A tryptophan on a target loop sits at the heart of this binding site, with a glutamate-bearing helix on one side and a stretch of largely nonpolar strand residues nearby. The target is a GNAT family acetyltransferase from Bifidobacterium commune, and the binder is an 85-residue minibinder.

Target sequence: MIVLFNDLELQWALKNATDLDRRLFGDQAWGYEVMSHEVMDTSRTYIADITESEKAMNVDNERDDNQPNVQSLEMYDSQRLIMRGYAGIWIGDGKAEIMTVGVDNNYRRQGIAGRMLDWLINYARINDVGRISLEVLADNQTAQQLYHSRGFEDIGLLSNYYASQGKDCIKMVLDLKEHIMGFSAKGIRMEQQ

Starting binder sequence: SEDEALLEFVRELVAENKVDEVIEVMEYLIERLENGKSVDSEVGEEILRFLKDRLKSEEDKELYHTFVELLRRERKGYFGRSDDQ

Predicted starting complex, target first:
């Protein structure tokens, strides 16, 4: 299920997001301090997809004697929860940017990224956002297809943006507001700006 | 590796509580990031963890936030894994 990081025990959410981010991005992972800064910034909203651990349920049945682990039964007990994915959005001045989307390799192909993206798009709509932008690697066809399926359109190529990465990325946008005839910015091309 | 050597150097500065020297390393790494070079996330983490409660001037606090933003943006050309759905 999708929850706000604010509805989770904060240290659990930060630790699990940091650990997952490290597994997904390796030496390009944000680390705990960058993750904490992102989560604590009021212009950002972070969400997670969480589920209950089967291991925690088995532990309750396999506990020695009559000692139920009461802490494993708490609604916010980190020993019972698994983070399957996380995502973040920035909102400001009627615009938004997808900051990151990450899904655990063990839970891929279950629609988790798509559901988190749909949640963020709806969140942007209810906050009167007119346009969502993001950047995606030019060779990441799977992510591009997901964004295209939600109505994102390519608006530019960012060739070799950082030499250390050596990779091109595609800037994509989703327009959320209806176009007003005659005074739309919709006709403005990125190359002209 | 050079990243391992830099991490050890930063850890020595941290252990000796050399705040100004760690700020100088952060400034160097900001320049690297602005020139398209990479910074190992563990080096960045060590610096951020040490400095977050030790900065006094507004200029140094602004540098800290610049460093955080540059480290976050390091992978702006990357997107995390997603389902094929």

Every structure and every effect on binding described here is computed, not measured. At the start, binder helix 3 lies against target Y32 and E33, helix 4 crosses the tryptophan, W30, and the tail reaches toward target R108. Each candidate is made from the best design so far, the incumbent, and compared with it.

## Candidate 1: Y78L

If Y78L is introduced, binding is predicted to improve. The tyrosine rests against target F25, Q28 and L137, whereas the leucine settles among I98, T100, L134 and Y147, with its backbone hydrogen-bonded to target N140. A compact aliphatic side chain probably suits this mostly nonpolar patch. Binder K76 also trades its salt bridge with target E97 for contact with Y162 and C169, and binder H65 loses its hydrogen bond to target H37. Y78L is carried forward.

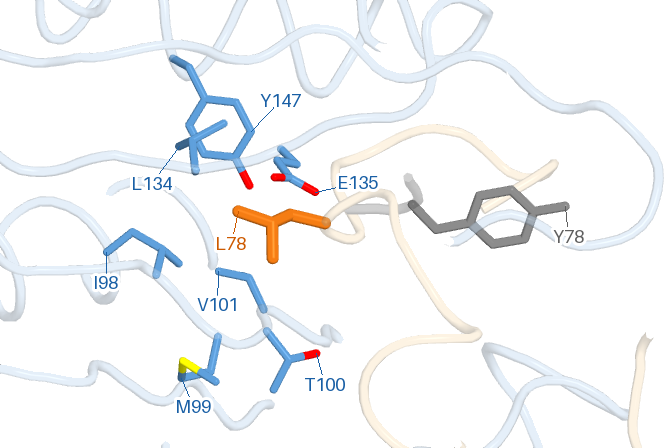
Y78L near target I98, T100, L134 and Y147, with the old binder laid onto the new pose, the old side chain gray, the new one orange and target residues blue. Only one of the repeated predictions is pictured each time, with dashes for its possible hydrogen bonds; only those that persist from model to model count as bonds in the text.

## Candidate 2: R49L/Y64H/R81F

With R49L/Y64H/R81F, the binder is expected to bind less avidly. Binder positions 49 and 64 only graze the target before and after. The backbone hydrogen bond from binder R81 to target R108 disappears, and the phenylalanine merely brushes target V103 and N105. Adding nonpolar groups with little to bury them may be the problem, though no replacement is isolated. The incumbent stays.

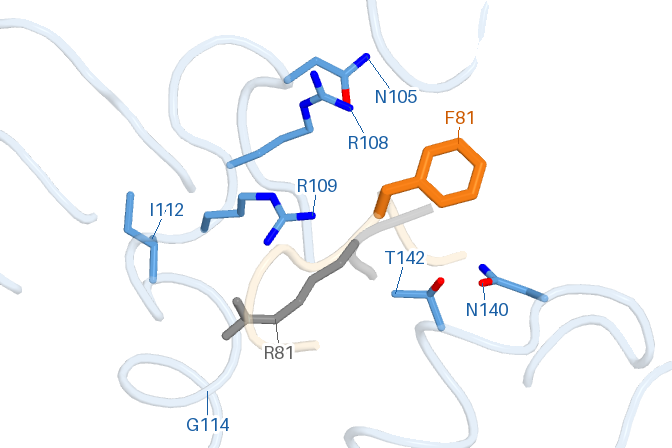
R81F, shown with target N105, R108 and R109.

## Candidate 3: Y64N/V68F/L78F

The binder with Y64N/V68F/L78F is predicted to underperform the incumbent by a wide margin. Beforehand, binder V68 fits against target V34 and H37, and binder L78 occupies the strand patch. Phenylalanine could be too bulky at either site, but the candidate cannot be placed reliably, so there are no new contacts to confirm this. It is set aside.

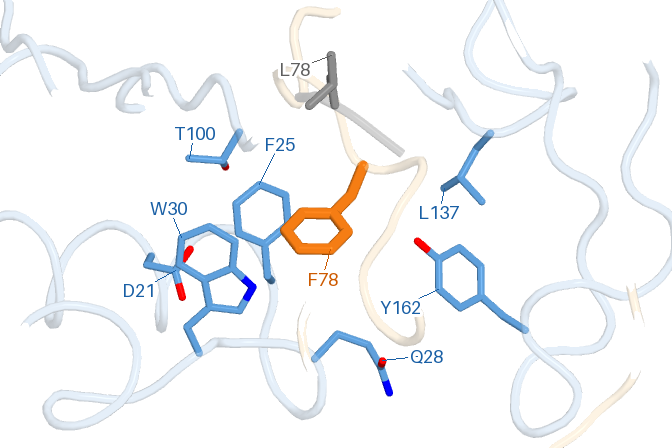
L78F, shown with target F25, Q28, W30 and L137.

## Candidate 4: E42D/V68I/R81Q

E42D/V68I/R81Q makes the modelled binder bind better. Binder E42 has no lasting partner, but the shorter D42 forms a salt bridge with target R22. Binder I68 keeps the contact with target H37 while easing off V34, and binder Q81 lacks the backbone hydrogen bond to target R108. The new charge pair is a plausible contributor, although the effects cannot be separated. All three replacements are kept.

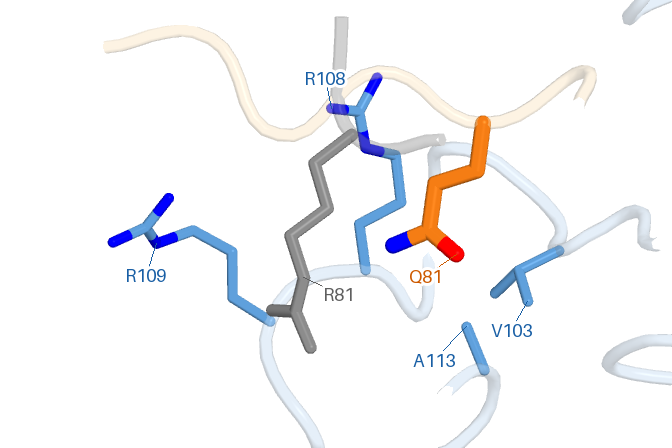
R81Q near target V103, R108 and R109, with the old binder laid onto the new pose.

## Candidate 5: R49N/Q81N

Swapped into the incumbent, R49N/Q81N impairs predicted binding. Old and new side chains alike only skim the target, at E33 and R108 respectively, and binder I68 even gains contact with target V34. The contacts do not explain the loss. Neither replacement is kept.

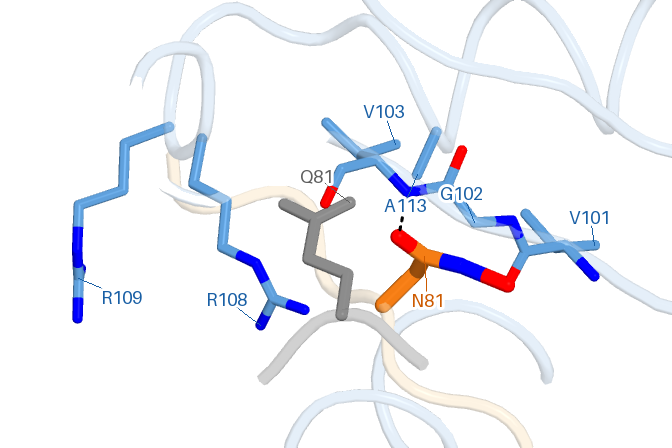
Q81N, shown with target V103, R108 and R109.

## Candidate 6: D83P/D84S

The D83P/D84S variant is computed to be affinity-neutral. Binder D83 lies against target R109 and T142 and forms a salt bridge with the arginine. Proline gives up these interactions as the pose shifts, while binder position 84 remains peripheral. The tail's salt bridge therefore seems dispensable, or else the shift compensates for it. The incumbent stands.

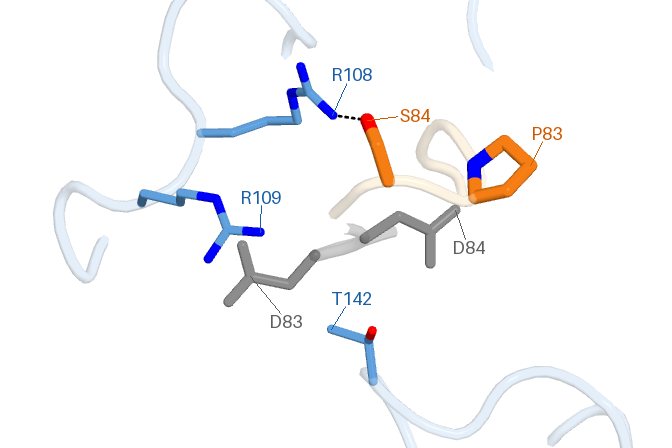
D83P and D84S, shown with target R108, R109 and T142.

## Candidate 7: K37M/R73E/F79I

If K37M/R73E/F79I is introduced, binding is predicted to stay about the same. Binder positions 37 and 73 have little contact in either form. At binder position 79, isoleucine retains target V101, A143 and Y147 but loses A113 and L146, while binder K76 regains its salt bridge with target E97. A smaller nonpolar group appears adequate in this combination, but nothing is carried forward.

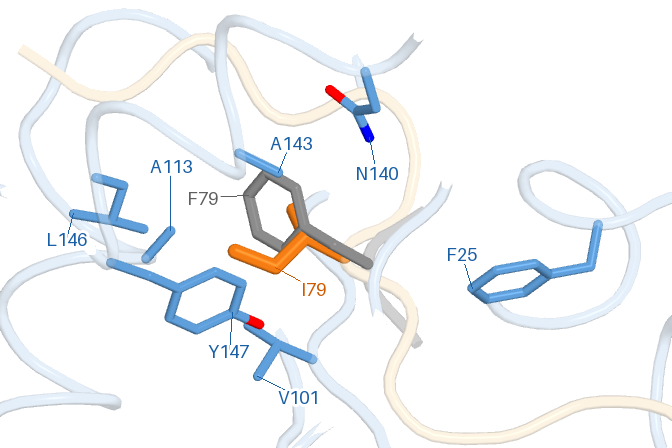
F79I, shown with target V101, A143, L146 and Y147.

## Candidate 8: S38E

With S38E, the binder is expected to bind much as before. The serine brushes target S164, and the longer glutamate adds only glancing contact with target Q28 and Q165. This loop position probably lies too near the rim for a new charge to matter. Serine stays.

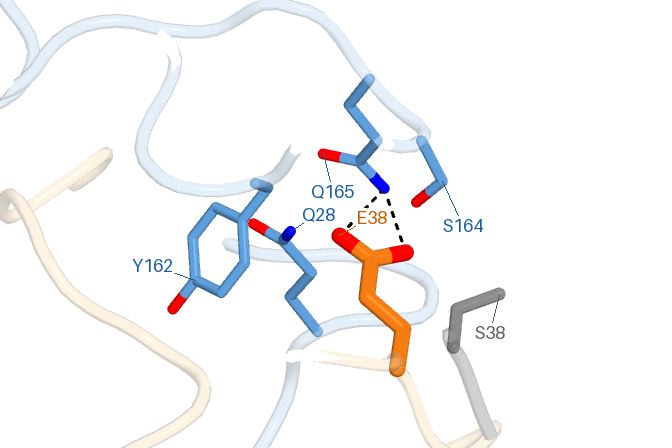
S38E, shown with target Q28, S164 and Q165.

## Candidate 9: E45D/F79L/D83P

E45D/F79L/D83P makes little difference to modelled binding. Binder D45 preserves the glutamate's hydrogen bonds to the backbone of target Y32 and E33, suggesting that either carboxylate can cap the start of that helix. In a shifted pose, binder residue 79 moves to target M99 and T100, and residue 83 leaves target R109 and T142 for L24 and R108. The incumbent is retained.

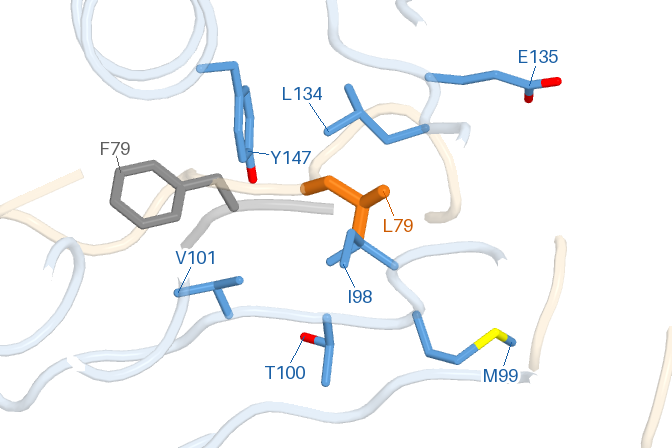
F79L, shown with target M99, T100 and V101.

## Candidate 10: E45L/R75Q/F79Y

Swapped into the incumbent, E45L/R75Q/F79Y severely impairs predicted binding, and no dependable arrangement of the complex emerges. Leucine cannot make the side-chain hydrogen bonds of binder E45, glutamine lacks the charge that pairs binder R75 with target D21, and tyrosine adds a hydroxyl to a ring in mostly nonpolar surroundings. Any of these could contribute. All are discarded.

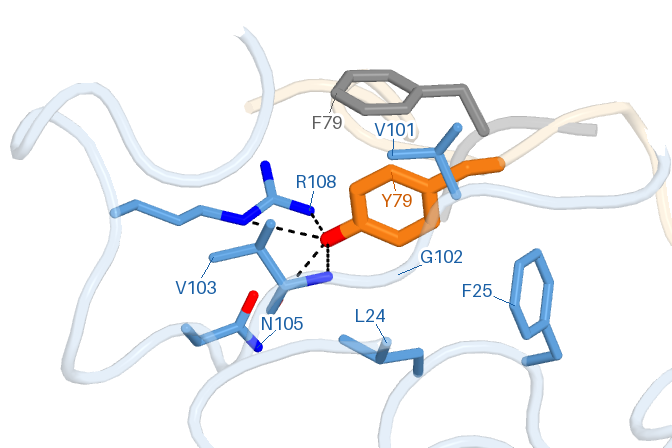
F79Y, shown with target L24, F25, V101 and R108.

## Candidate 11: L48A/K52V

The L48A/K52V variant is computed to reduce affinity sharply. Both smaller side chains still touch target E33, but valine cannot reproduce the lysine's salt bridge. Since binder E45 also lies close to target E33, removing the positive charge may leave repulsion uncompensated. The lost bulk of leucine could matter too. The incumbent stays.

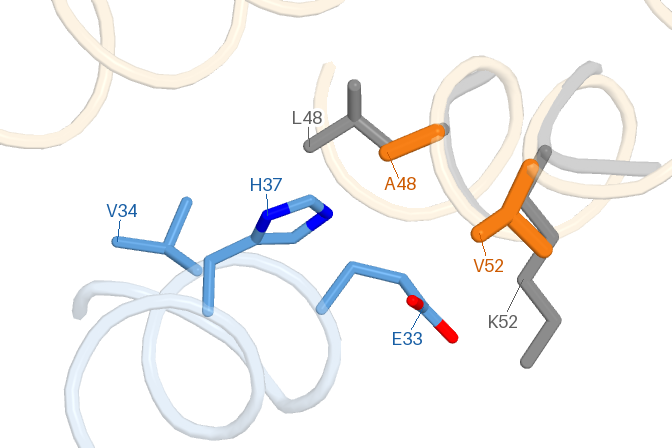
L48A and K52V, shown with target E33, V34 and H37.

## Candidate 12: R49S/R72I/G77A

If R49S/R72I/G77A is introduced, binding is predicted to improve. Binder R72 pairs with target E38 but also sits near the like-charged target R44. Isoleucine sheds both the attraction and the repulsion, along with contact to target M99, while still covering W30, V34 and E38. As the pose shifts, binder A77 meets target Y161 and C169, and binder S49 closes on target E33. Nonpolar packing may serve better here than a conflicted charge, though no single replacement can take the credit. All three are kept.

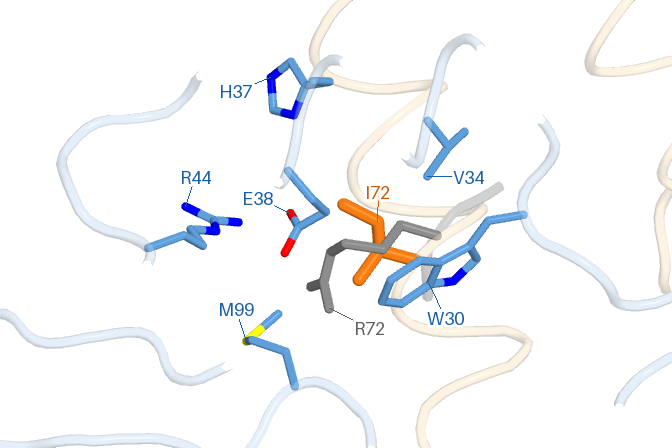
R72I, shown with target W30, V34, E38 and R44.

## Candidate 13: R75Y

With R75Y, the binder is expected to bind far less avidly. The arginine forms a salt bridge with target D21, hydrogen-bonds to T100 and lies along F25, Q28 and W30. The tyrosine variant has no trustworthy placement. This single replacement suggests that the site needs arginine's combination of reach and positive charge, consistent with the earlier candidate containing R75Q. Arginine stays.

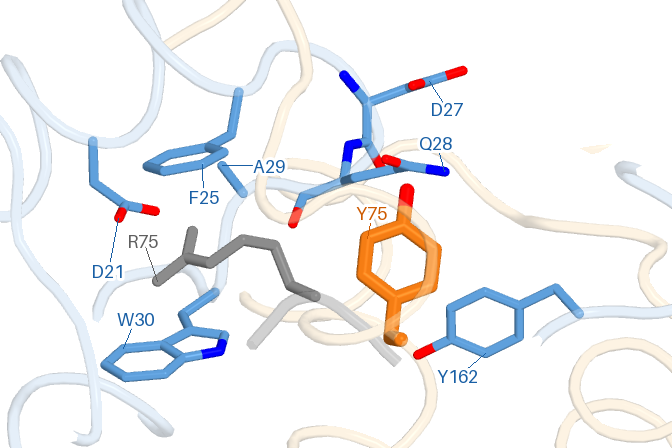
R75Y near target D21, F25, Q28 and W30, with the variant laid onto the earlier design's pose.

## Candidate 14: F79A

The binder with F79A roughly matches the incumbent in predicted binding. Binder F79 contacts target V101 and A143, with a backbone hydrogen bond to N140, while the alanine rests against target T100. As with the candidates containing F79I and F79L, the ring seems dispensable, so a well-packed residue need not be an essential one. With no gain, F79 remains.

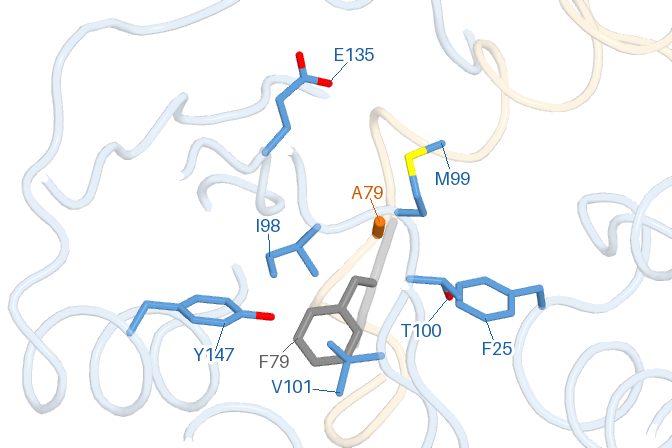
F79A, shown with target F25, T100 and V101.

## Candidate 15: L48F

L48F makes the modelled binder bind worse. Leucine touches target E33, and phenylalanine reaches V34 as well. However, binder L71 loses its own contact with target V34, so the larger ring may displace a useful neighbour. Leucine is retained.

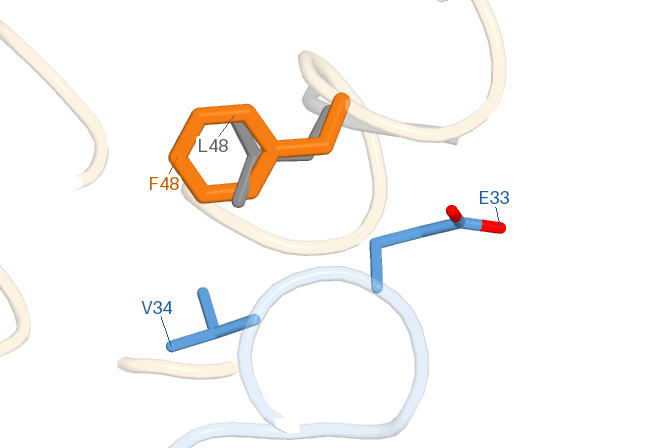
L48F, shown with target E33 and V34.

## Candidate 16: D40T/D83P

Swapped into the incumbent, D40T/D83P boosts predicted binding. Threonine removes a negative charge beside target D27, and binder residue 83 moves from target R108 and R109 to the nonpolar L24 and F25. In the shifted pose, binder I68, A77 and F79 gain contact with target V34, Y162 and Q28, respectively. D83P also appears in neutral candidates 6 and 9, so relief of repulsion is an attractive explanation, but the backgrounds differ and neither replacement is isolated. Both are kept.

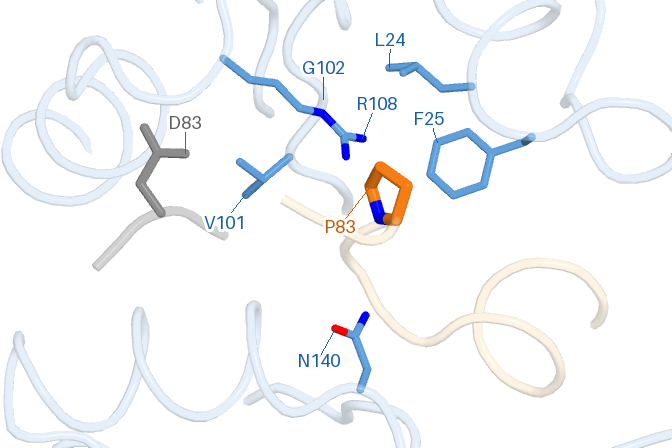
D83P near target L24, F25 and R108, with the old binder laid onto the new pose.

## Candidate 17: Y64R/D84S

The Y64R/D84S variant is computed to reduce affinity greatly. Binder R64 forms a salt bridge with target E33, which the tyrosine only grazes, and binder position 84 stays marginal. Yet the pose shifts: binder S41 loses hydrogen bonds to the backbone of target D27 and A29, and binder E69 approaches the like-charged target E38. The rearrangement apparently costs more than new charge pairing returns. The incumbent stands.

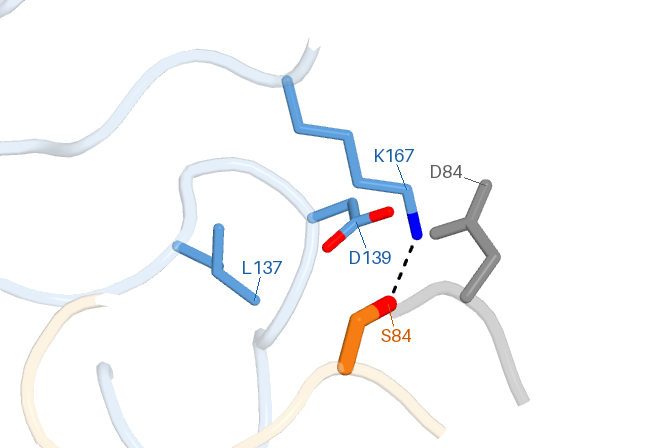
D84S near target L137, D139 and K167, with the old binder laid onto the new pose.

## What the target wants

The best design is candidate 16, which carries D40T/E42D/R49S/V68I/R72I/G77A/Y78L/R81Q/D83P. It is predicted to bind far better than the starting design, with a confidently modelled interface.

Final binder sequence: SEDEALLEFVRELVAENKVDEVIEVMEYLIERLENGKSVTSDVGEEILSFLKDRLKSEEDKELYHTFIELLIRERKALFGQSPDQ

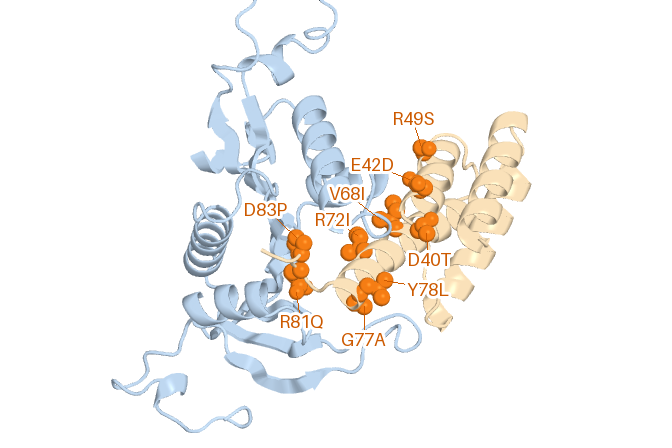
The whole final complex, with the target pale blue, the binder pale orange and the side chains that differ from the start as orange spheres.

On binder helix 4, the predictions most clearly favor arginine at 75, paired with target D21 and lying along F25, Q28 and W30. Around it they favor aliphatic side chains: binder I68, L71 and I72 cover target W30, V34 and H37, although the isoleucines arrive only in combinations. Leucine is preferred to tyrosine at binder position 78. It ends up against target Q28 and Y162, while binder Q81 takes over the strand patch around target I98 and E135. This end of the binder repositions readily, and position 79 tolerates smaller nonpolar residues.

In and near binder helix 3, the favored pattern is a neutral residue at 40 beside target D27, aspartate at 42 facing target R22, a carboxylate at 45 for the backbone of target Y32 and E33, and leucine at 48 with lysine at 52 against target E33. The predictions argue against aromatic replacements at binder positions 48 and 75, against trimming 48 and 52 together, and against adding a salt bridge at the expense of the hydrogen bonds that hold binder S41 to the target's tryptophan loop.